Side-chain changes in a nanobody against a DivIVA domain-containing protein

The site on this target, a DivIVA domain-containing protein from Saccharothrix, mixes hydrophobic side chains with polar groups and an acidic residue, on helices flanked by loops. A binder must cover the apolar surface without leaving buried polar atoms unpaired. All structures and changes in binding described here are computed, and none has been measured.

Target sequence: MSFTSHAGKVRDPTLPHAHRVSALKSCVQLYHPLGFQETLEFLRTTAGRFERDENALLAALEVLEQSRAAWQAAVAEYAERRRAEKRAGSRVPREPNPYRPTRWYG

Starting nanobody (VHH): EVQLVESGGGTVQPGGSLRLSCEVSGTFSPNIVLGWDRQAPGKQRELVATITPKGFTNYADSVKGRFAISRDKDKNTVYLEMNNLKPEDTAVYYCDVYEFSVAAGGISHSWGQGTQVTVSS

Backbone model:
């Protein structure tokens, strides 16, 4: 039950719209940087009424995916910085990792 | 730092049209949501339209079918075509940048100084 599996269901036009909306909410359950309800409200505000409108549903998924991709890139960049620090002999991170809420990984 | 410069406002009669432009500059990610909101005197600011990086659009009910948002990917410019304007559309219109970014669950929301649209008989 990964984020990408749920995102696939959101995009699947053979599913009833209500099931596609439930899949979007499952994506938000796996990645909700503002909290679950606040993330949904942001998506409704910026993408529209995804409960009734397919265009709004796909827009909401795009907004969520773009945010998640930026988070994953930040995590990867931090990990690379940590590897370079360790190769240079530093065993203690120069900065704590602010980008690693593990429950958002899907 | 993001900078936003709105232009294209003015005074028109009901039924008229205007085209707003917003030039977006500074440092931001390519996955930002661009939009327009507006604020009439004594009212709360309300979202008018948004456009996603892939071009999905969303509109407030009050403007749907009359307004069209678009963007120029090459110029970091967002436009709002406003048609069939009504007196209730009178407001200061602000260009918005929303960055729904990772950093500890933050939203970055920036807007410019606004451009006045007045619809009068």
């Amino acid at each position: 039950m990964s984020f990408t599996s749920h995102a696939g269901k959101v995009r699947d036009p053979t599913l009833p719209h209500a099931h596609r909306v439930s899949a979007l909410k499952s994506c938000v359950q796996l990645y909700h940087p503002l909290g679950f309800q606040e993330t949904l409200e942001f998506l409704r505000t910026t993408a529209g009424r995804f409960e009734r409108d397919e265009n709004a549903l796909l827009a909401a998924l795009e907004v969520l995916e773009q945010s998640r991709a930026a988070w994953q890139a930040a995590v990867a960049e931090y990990a690379e910085r940590r590897r370079a620090e360790k190769r240079a002999g530093s065993r203690v991170p120069r900065e704590p990792n602010p980008y690693r809420p593990t429950r958002w990984y899907g | 730092e993001v900078q936003l410069v709105e232009s294209g406002g003015g005074t028109v009669q009901p039924g008229g049209s205007l085209r707003l432009s917003c030039e977006v500059s500074g440092t931001f990610s390519p996955n930002i949501v661009l939009g327009w909101d507006r604020q009439a005197p004594g009212k709360q600011r309300e979202l008018v339209a948004t456009i996603t990086p892939k071009g999905f659009t969303n509109y407030a009910d009050s403007v749907k079918g009359r307004f069209a948002i678009s963007r120029d990917k090459d110029k970091n410019t967002v436009y709002l075509e406003m048609n069939n304007l009504k007196p209730e559309d009178t407001a200061v219109y602000y260009c918005d940048v929303y960055e729904f970014s990772v950093a500890a669950g933050g939203i970055s929301h920036s807007w410019g100084q606004g451009t006045q649209v007045t619809v009068s008989s």

Numbering is sequential along each chain and follows no antibody scheme. Residues belong to the nanobody unless marked as the target's. Each step modifies the incumbent, the best design so far, and is compared with it.

Step 1. Thr52 to Ser, Pro53 to Met and Phe56 to Leu, all in CDR2, are expected to reduce affinity sharply. In the incumbent, Thr52 hydrogen-bonds to target Glu62, Pro53 grazes it, and Phe56 covers target Asn55, Leu58 and Ala59. The variant cannot be placed reliably, so the cause is unclear. It is discarded.

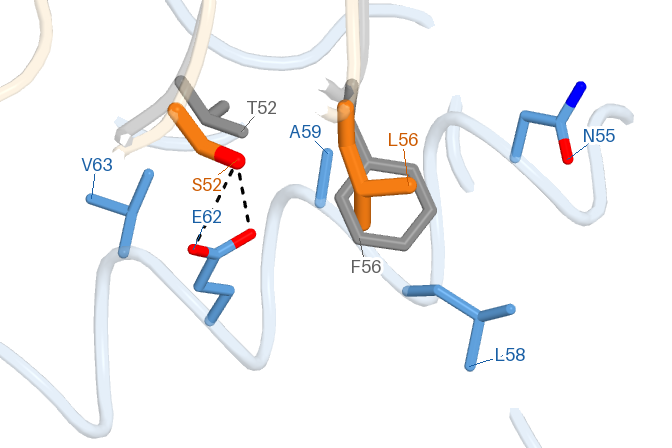
Phe56 to Leu and Thr52 to Ser near target Asn55, Leu58, Ala59 and Glu62, with old side chains gray, new ones orange and target residues blue. Each close-up shows one of several predicted models, with close polar atoms joined by dashes; the text follows the consensus of the predictions, so the two can differ.

Step 2. For Ile32 to Leu (CDR1) with Ser108 to Val (CDR3), the predicted effect is positive, and both are kept. Neither position steadily touches the target before or after. However, Phe100 gains contact with target Thr39 and Val102 with target Trp104, suggesting an indirect effect on CDR3.

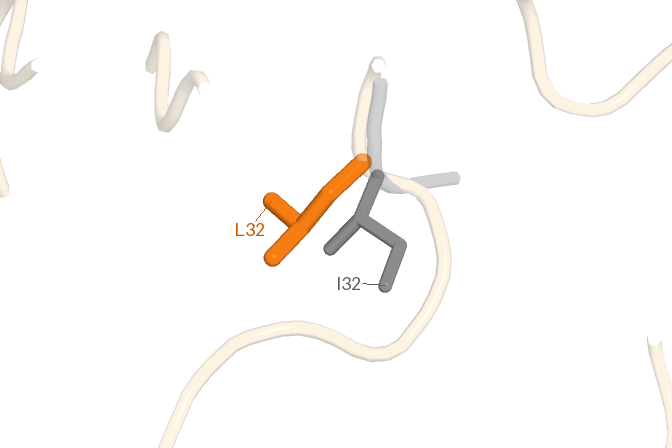
Ile32 to Leu, with no target residue close enough to draw.

Step 3. Lys54 to Arg (CDR2) with Tyr98 to Trp (CDR3) is expected to reduce affinity, and the incumbent stays. Position 54 still contacts target Glu62, with a backbone hydrogen bond, and position 98 still lies against target Phe42 and Thr46. The losses fall on Phe100, which gives up packing with target Thr39 and Leu64 and its backbone hydrogen bond to target Ser67.

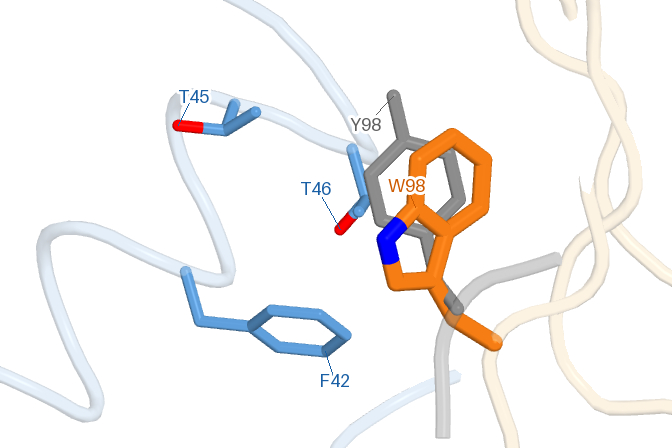
Tyr98 to Trp beside target Phe42, Thr45 and Thr46.

Step 4. Thr50 to Val, Thr52 to Val and Phe56 to Tyr, in CDR2, have a strongly negative predicted effect and are dropped. The threonines hydrogen-bond to the backbone of target Thr46 and to target Glu62, respectively, while Phe56 covers target Leu58 and Ala59. Valine matches threonine's shape but lacks its hydroxyl, a plausible cost, although no dependable model of the complex is available to check this.

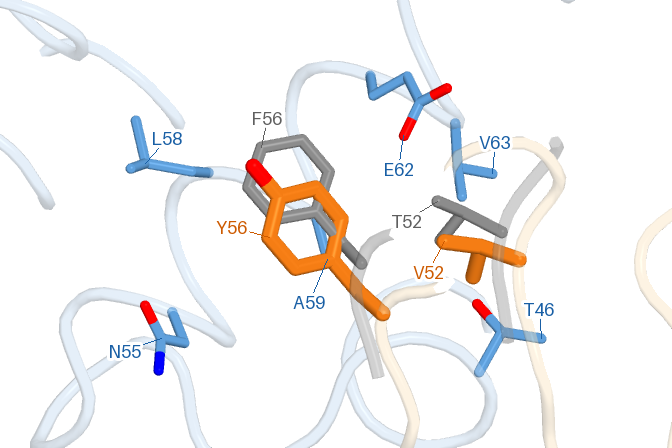
Phe56 to Tyr and Thr52 to Val near target Thr46, Leu58, Ala59 and Glu62.

Step 5. Glu99 to Leu (CDR3) is expected to reduce affinity and is rejected. Glutamate only brushes target Phe42, and leucine finds no steady partner. Elsewhere, the Thr57 backbone bond to target Asn55, the Asp61 salt bridge with target Arg49 and Val102's packing on target Trp104 disappear. Glu99 may therefore help position the binder indirectly.

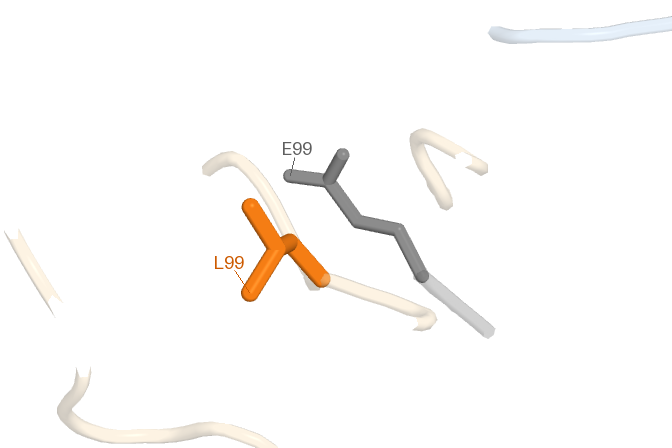
Glu99 to Leu, with no target residue within drawing range.

Step 6. With Lys54 to Arg alone, the predicted effect is negative, and lysine stays. Lys54 rests against target Glu62 and bonds to it through its backbone. Arginine preserves the charge, yet the variant's placement is uncertain, and the contacts offer no explanation.

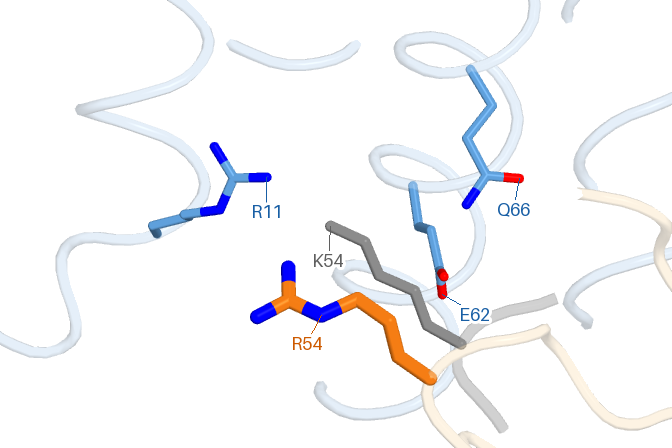
Lys54 to Arg near target Arg11, Glu62 and Gln66.

Step 7. Gly105 to Leu (CDR3) is expected to reduce affinity and is set aside. Glycine just reaches target Leu34, and the variant yields no trustworthy binding geometry. The larger side chain may not suit the loop's present arrangement.

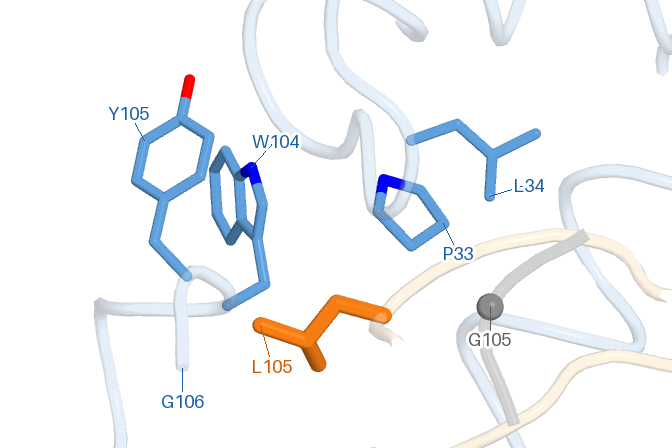
Gly105 to Leu, with the variant laid onto the earlier design's pose, near target Pro33, Leu34 and Trp104.

Step 8. Pro30 to Val (CDR1) is expected to enhance affinity and is carried forward. Proline has no steady target contact and valine only skims target Gln66, while Thr57 loses its backbone bond to target Asn55. These contacts do not explain the gain, which may come from freeing the CDR1 backbone of proline's constraint.

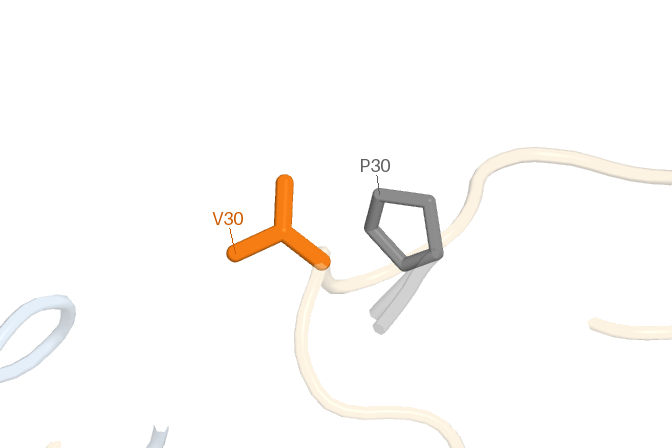
Pro30 to Val, with no target residue near enough to show.

Step 9. For Asn31 to Phe (CDR1) with Gly105 to Leu, the predicted effect is positive, and both enter the incumbent. The binder shifts on the target. Position 31 leaves target Gln66, while position 105, previously without a steady contact, settles against target Pro98 and Tyr99, apolar partners that suit leucine. Leu32 now meets target Gln66 and Ser67, and Phe100 leaves target Pro33 and Leu34. Given step 7, the value of Leu105 appears to depend on CDR1 and the resulting pose.

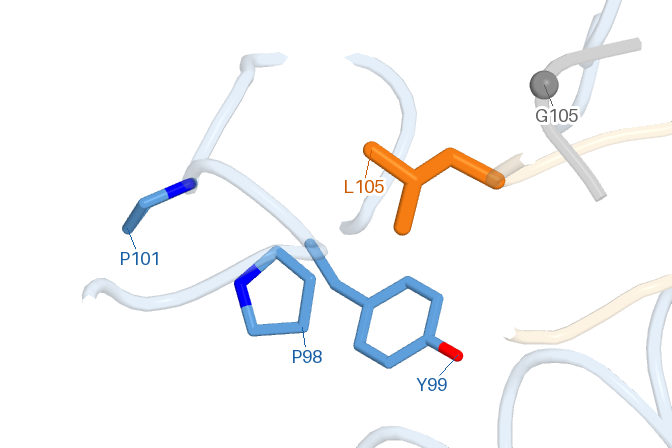
Gly105 to Leu beside target Pro98, Tyr99 and Pro101.

Step 10. Thr52 to Ser, Pro53 to Ser and Ile107 to Arg (CDR3) are expected to reduce affinity greatly, and none is kept. The incumbent has Thr52 bonded to target Glu62, Pro53 at that residue's edge, and Ile107 against target Pro33, Leu34 and Phe42. A charge would probably suit this hydrophobic patch poorly, but no credible pose emerges, and the CDR2 changes may also contribute.

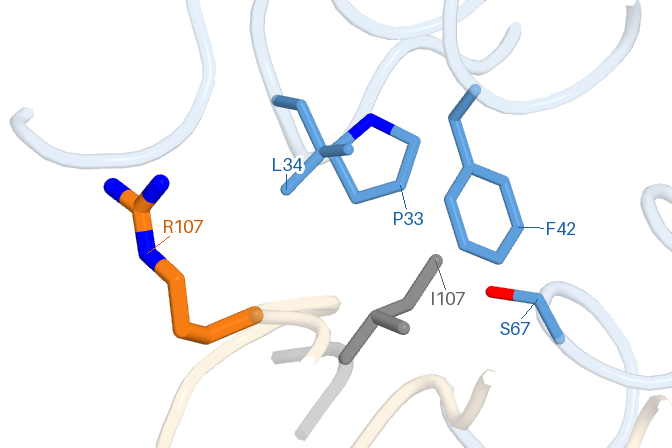
Ile107 to Arg near target Pro33, Leu34, Phe42 and Ser67.

Step 11. Phe56 to Arg with Thr57 to Ser (CDR2) leaves predicted affinity about the same, so the incumbent stands. Arginine retains the ring's contacts with target Asn55, Leu58 and Ala59, adding a hydrogen bond to target Asn55 and a salt bridge with target Glu62. The Ser57 backbone also bonds to target Asn55, which Thr57 only grazed. Losses may offset these gains, including the Lys54 backbone bond to target Glu62 and framework Leu47's contact with target Thr45.

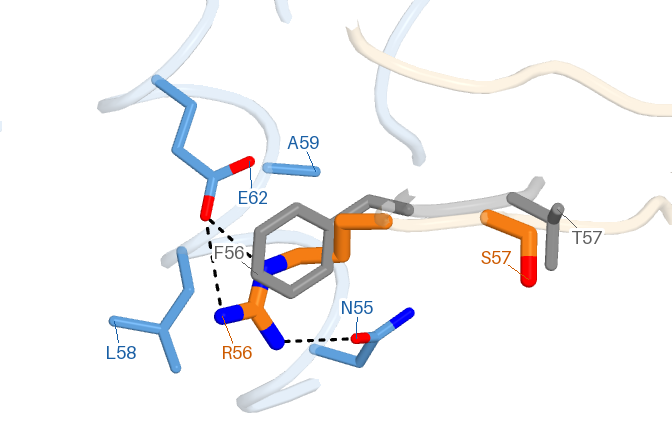
Phe56 to Arg and Thr57 to Ser beside target Asn55, Leu58, Ala59 and Glu62.

Step 12. Tyr98 to Phe with Gly106 to Thr (CDR3) is expected to enhance affinity, and the pair is adopted. Phenylalanine keeps the packing on target Phe42 and Thr46, so the tyrosine hydroxyl seems dispensable. Thr106 hydrogen-bonds to the backbone of target Pro33, where glycine had no steady contact. This bond may anchor the loop, although neither change is tested alone.

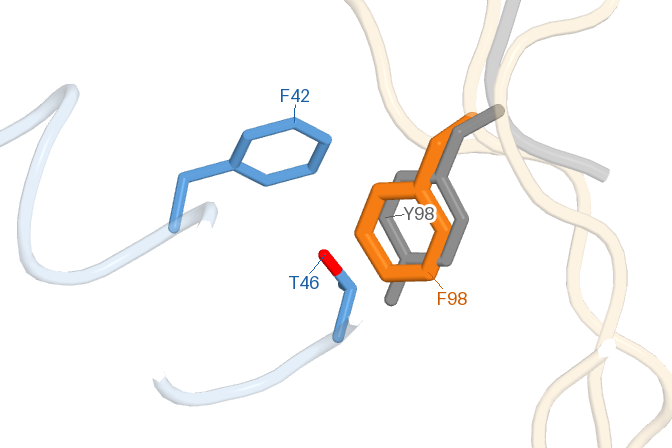
Tyr98 to Phe against target Phe42 and Thr46.

Step 13. Phe31 to Ile, Lys54 to Arg and Phe98 to Trp together have a positive predicted effect, and all are retained. Position 31 remains at the fringe of target Gln66, and tryptophan covers target Phe42 and Thr46 as phenylalanine did. Arg54 adds a salt bridge to target Glu62, which lysine only leaned against. Arg54 and Trp98 fared worse together in step 3, so their worth seems to depend on the surrounding sequence and pose.

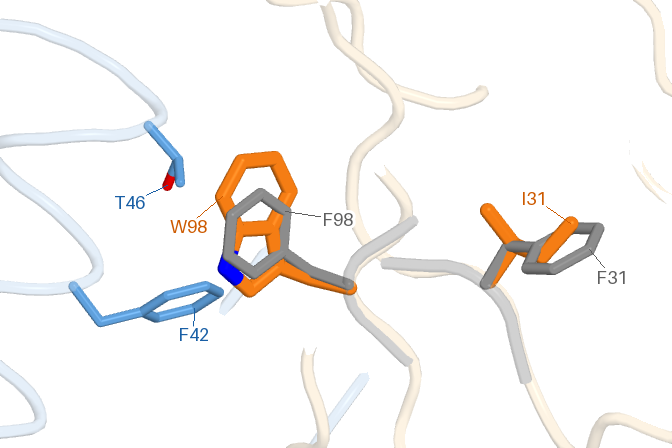
Phe98 to Trp and Phe31 to Ile, with target Phe42 and Thr46.

Step 14. Arg54 to Gly with Phe56 to Ser has a roughly neutral predicted effect, and the incumbent remains. The salt bridge to target Glu62 vanishes, and the ring's packing across target Asn55, Leu58, Ala59 and Glu62 dwindles to glancing contacts. Thr52 gains contact with target Val63. Both large side chains thus appear less important than their contacts suggest.

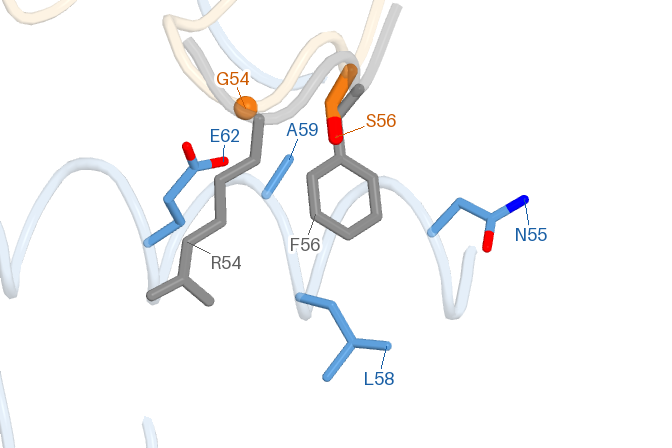
Phe56 to Ser and Arg54 to Gly near target Asn55, Leu58, Ala59 and Glu62.

Step 15. Leu32 to Ile, Asn58 to Arg (CDR2) and Leu105 to Gly are expected to reduce affinity and are not kept. Ile32 adds target Phe42 to its neighbors, target Gln66 and Ser67. Arg58 keeps contact with target Ala47, reaches target Gly48 and bonds to the backbone of target Thr45. Glycine, however, cannot replace leucine's packing on target Tyr99, a loss that may outweigh the additions.

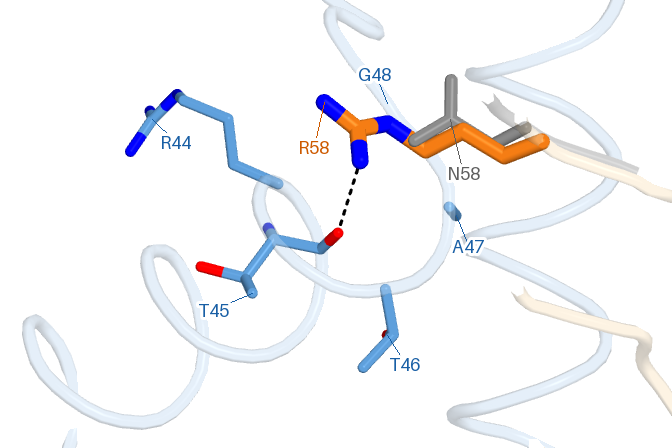
Asn58 to Arg beside target Thr45, Thr46, Ala47 and Gly48.

Step 16. The predicted effect of Thr50 to Pro with Ile107 to Leu is strongly negative, and both are dropped. Leucine preserves contact with target Pro33, Leu34 and Phe42. Proline still touches target Thr46 but cannot donate threonine's hydrogen bond to its backbone. Trp98 also loses target Thr46, and Phe56 loses target Leu58. Position 50 is the likelier cause, though it is not isolated.

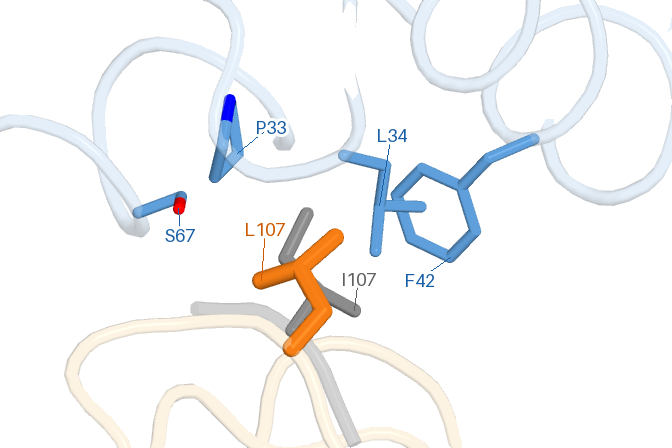
Ile107 to Leu against target Pro33, Leu34 and Phe42.

Step 17. Phe56 to Tyr, Asn58 to Ile and Trp98 to Asn are expected to reduce affinity markedly, leaving the incumbent in place. Position 56 loses target Asn55, while position 58 extends from target Ala47 to target Asn55 and Ala56. Asn98 keeps target Phe42 but no longer reaches target Thr46, and Leu47 leaves target Thr45. A small polar side chain at 98 probably covers this surface poorly.

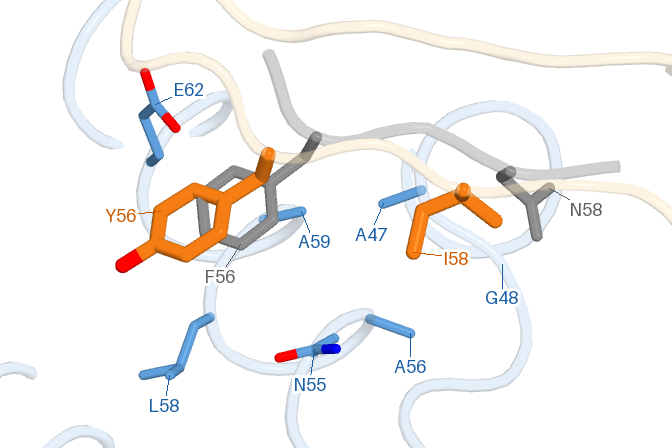
Phe56 to Tyr and Asn58 to Ile near target Ala47, Asn55, Ala56, Leu58 and Glu62.

Step 18. Val33 to Pro (CDR1) has a negative predicted effect and is rejected. Proline keeps valine's contacts with target Thr46 and Val63 and adds target Phe42. The packing does not explain the decline, which may instead reflect backbone strain or the loss of an amide hydrogen.

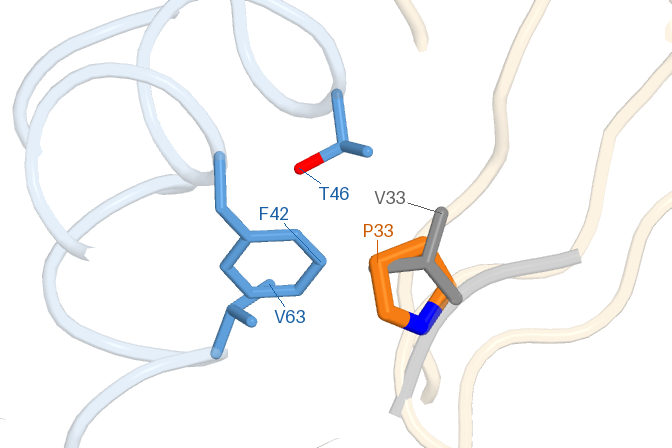
Val33 to Pro beside target Phe42, Thr46 and Val63.

The best design is that of step 13, with a confidently modelled interface and a predicted affinity far above that of the start. It carries Val30, Ile31, Leu32, Arg54, Trp98, Leu105, Thr106 and Val108.

Final sequence: EVQLVESGGGTVQPGGSLRLSCEVSGTFSVILVLGWDRQAPGKQRELVATITPRGFTNYADSVKGRFAISRDKDKNTVYLEMNNLKPEDTAVYYCDVWEFSVAALTIVHSWGQGTQVTVSS

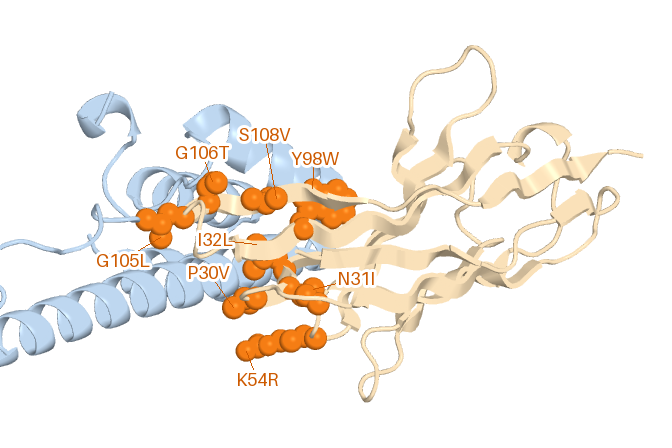
The final complex, with the target pale blue, the binder pale orange and side chains that differ from the start as orange spheres.

The predictions favor hydrophobic coverage secured by hydrogen bonds to the target's backbone. Around target Phe42 and Thr46, they favor an aromatic ring at 98, valine at 33 and threonine at 50. Along target Pro33 and Leu34, they favor apolar Ile107 beside hydrogen-bonding Thr106. Leu32 against target Gln66 and Ser67, Phe100 against target Ala70 and Trp71, Val102 against target Ala74 and Leu105 against target Tyr99 extend the interface. Positions 54 and 56 appear tolerant, and salt bridges to target Glu62 bring no consistent gain.

The predictions disfavor proline at 33 and leucine at 99. Replacing Thr50 or Thr52, or placing a charge at 107 or a small polar residue at 98, also appears best avoided, although these changes are tested only in combination. Arg54, Trp98 and Leu105 each appear in both favored and disfavored variants, so they are best judged within the design that carries them.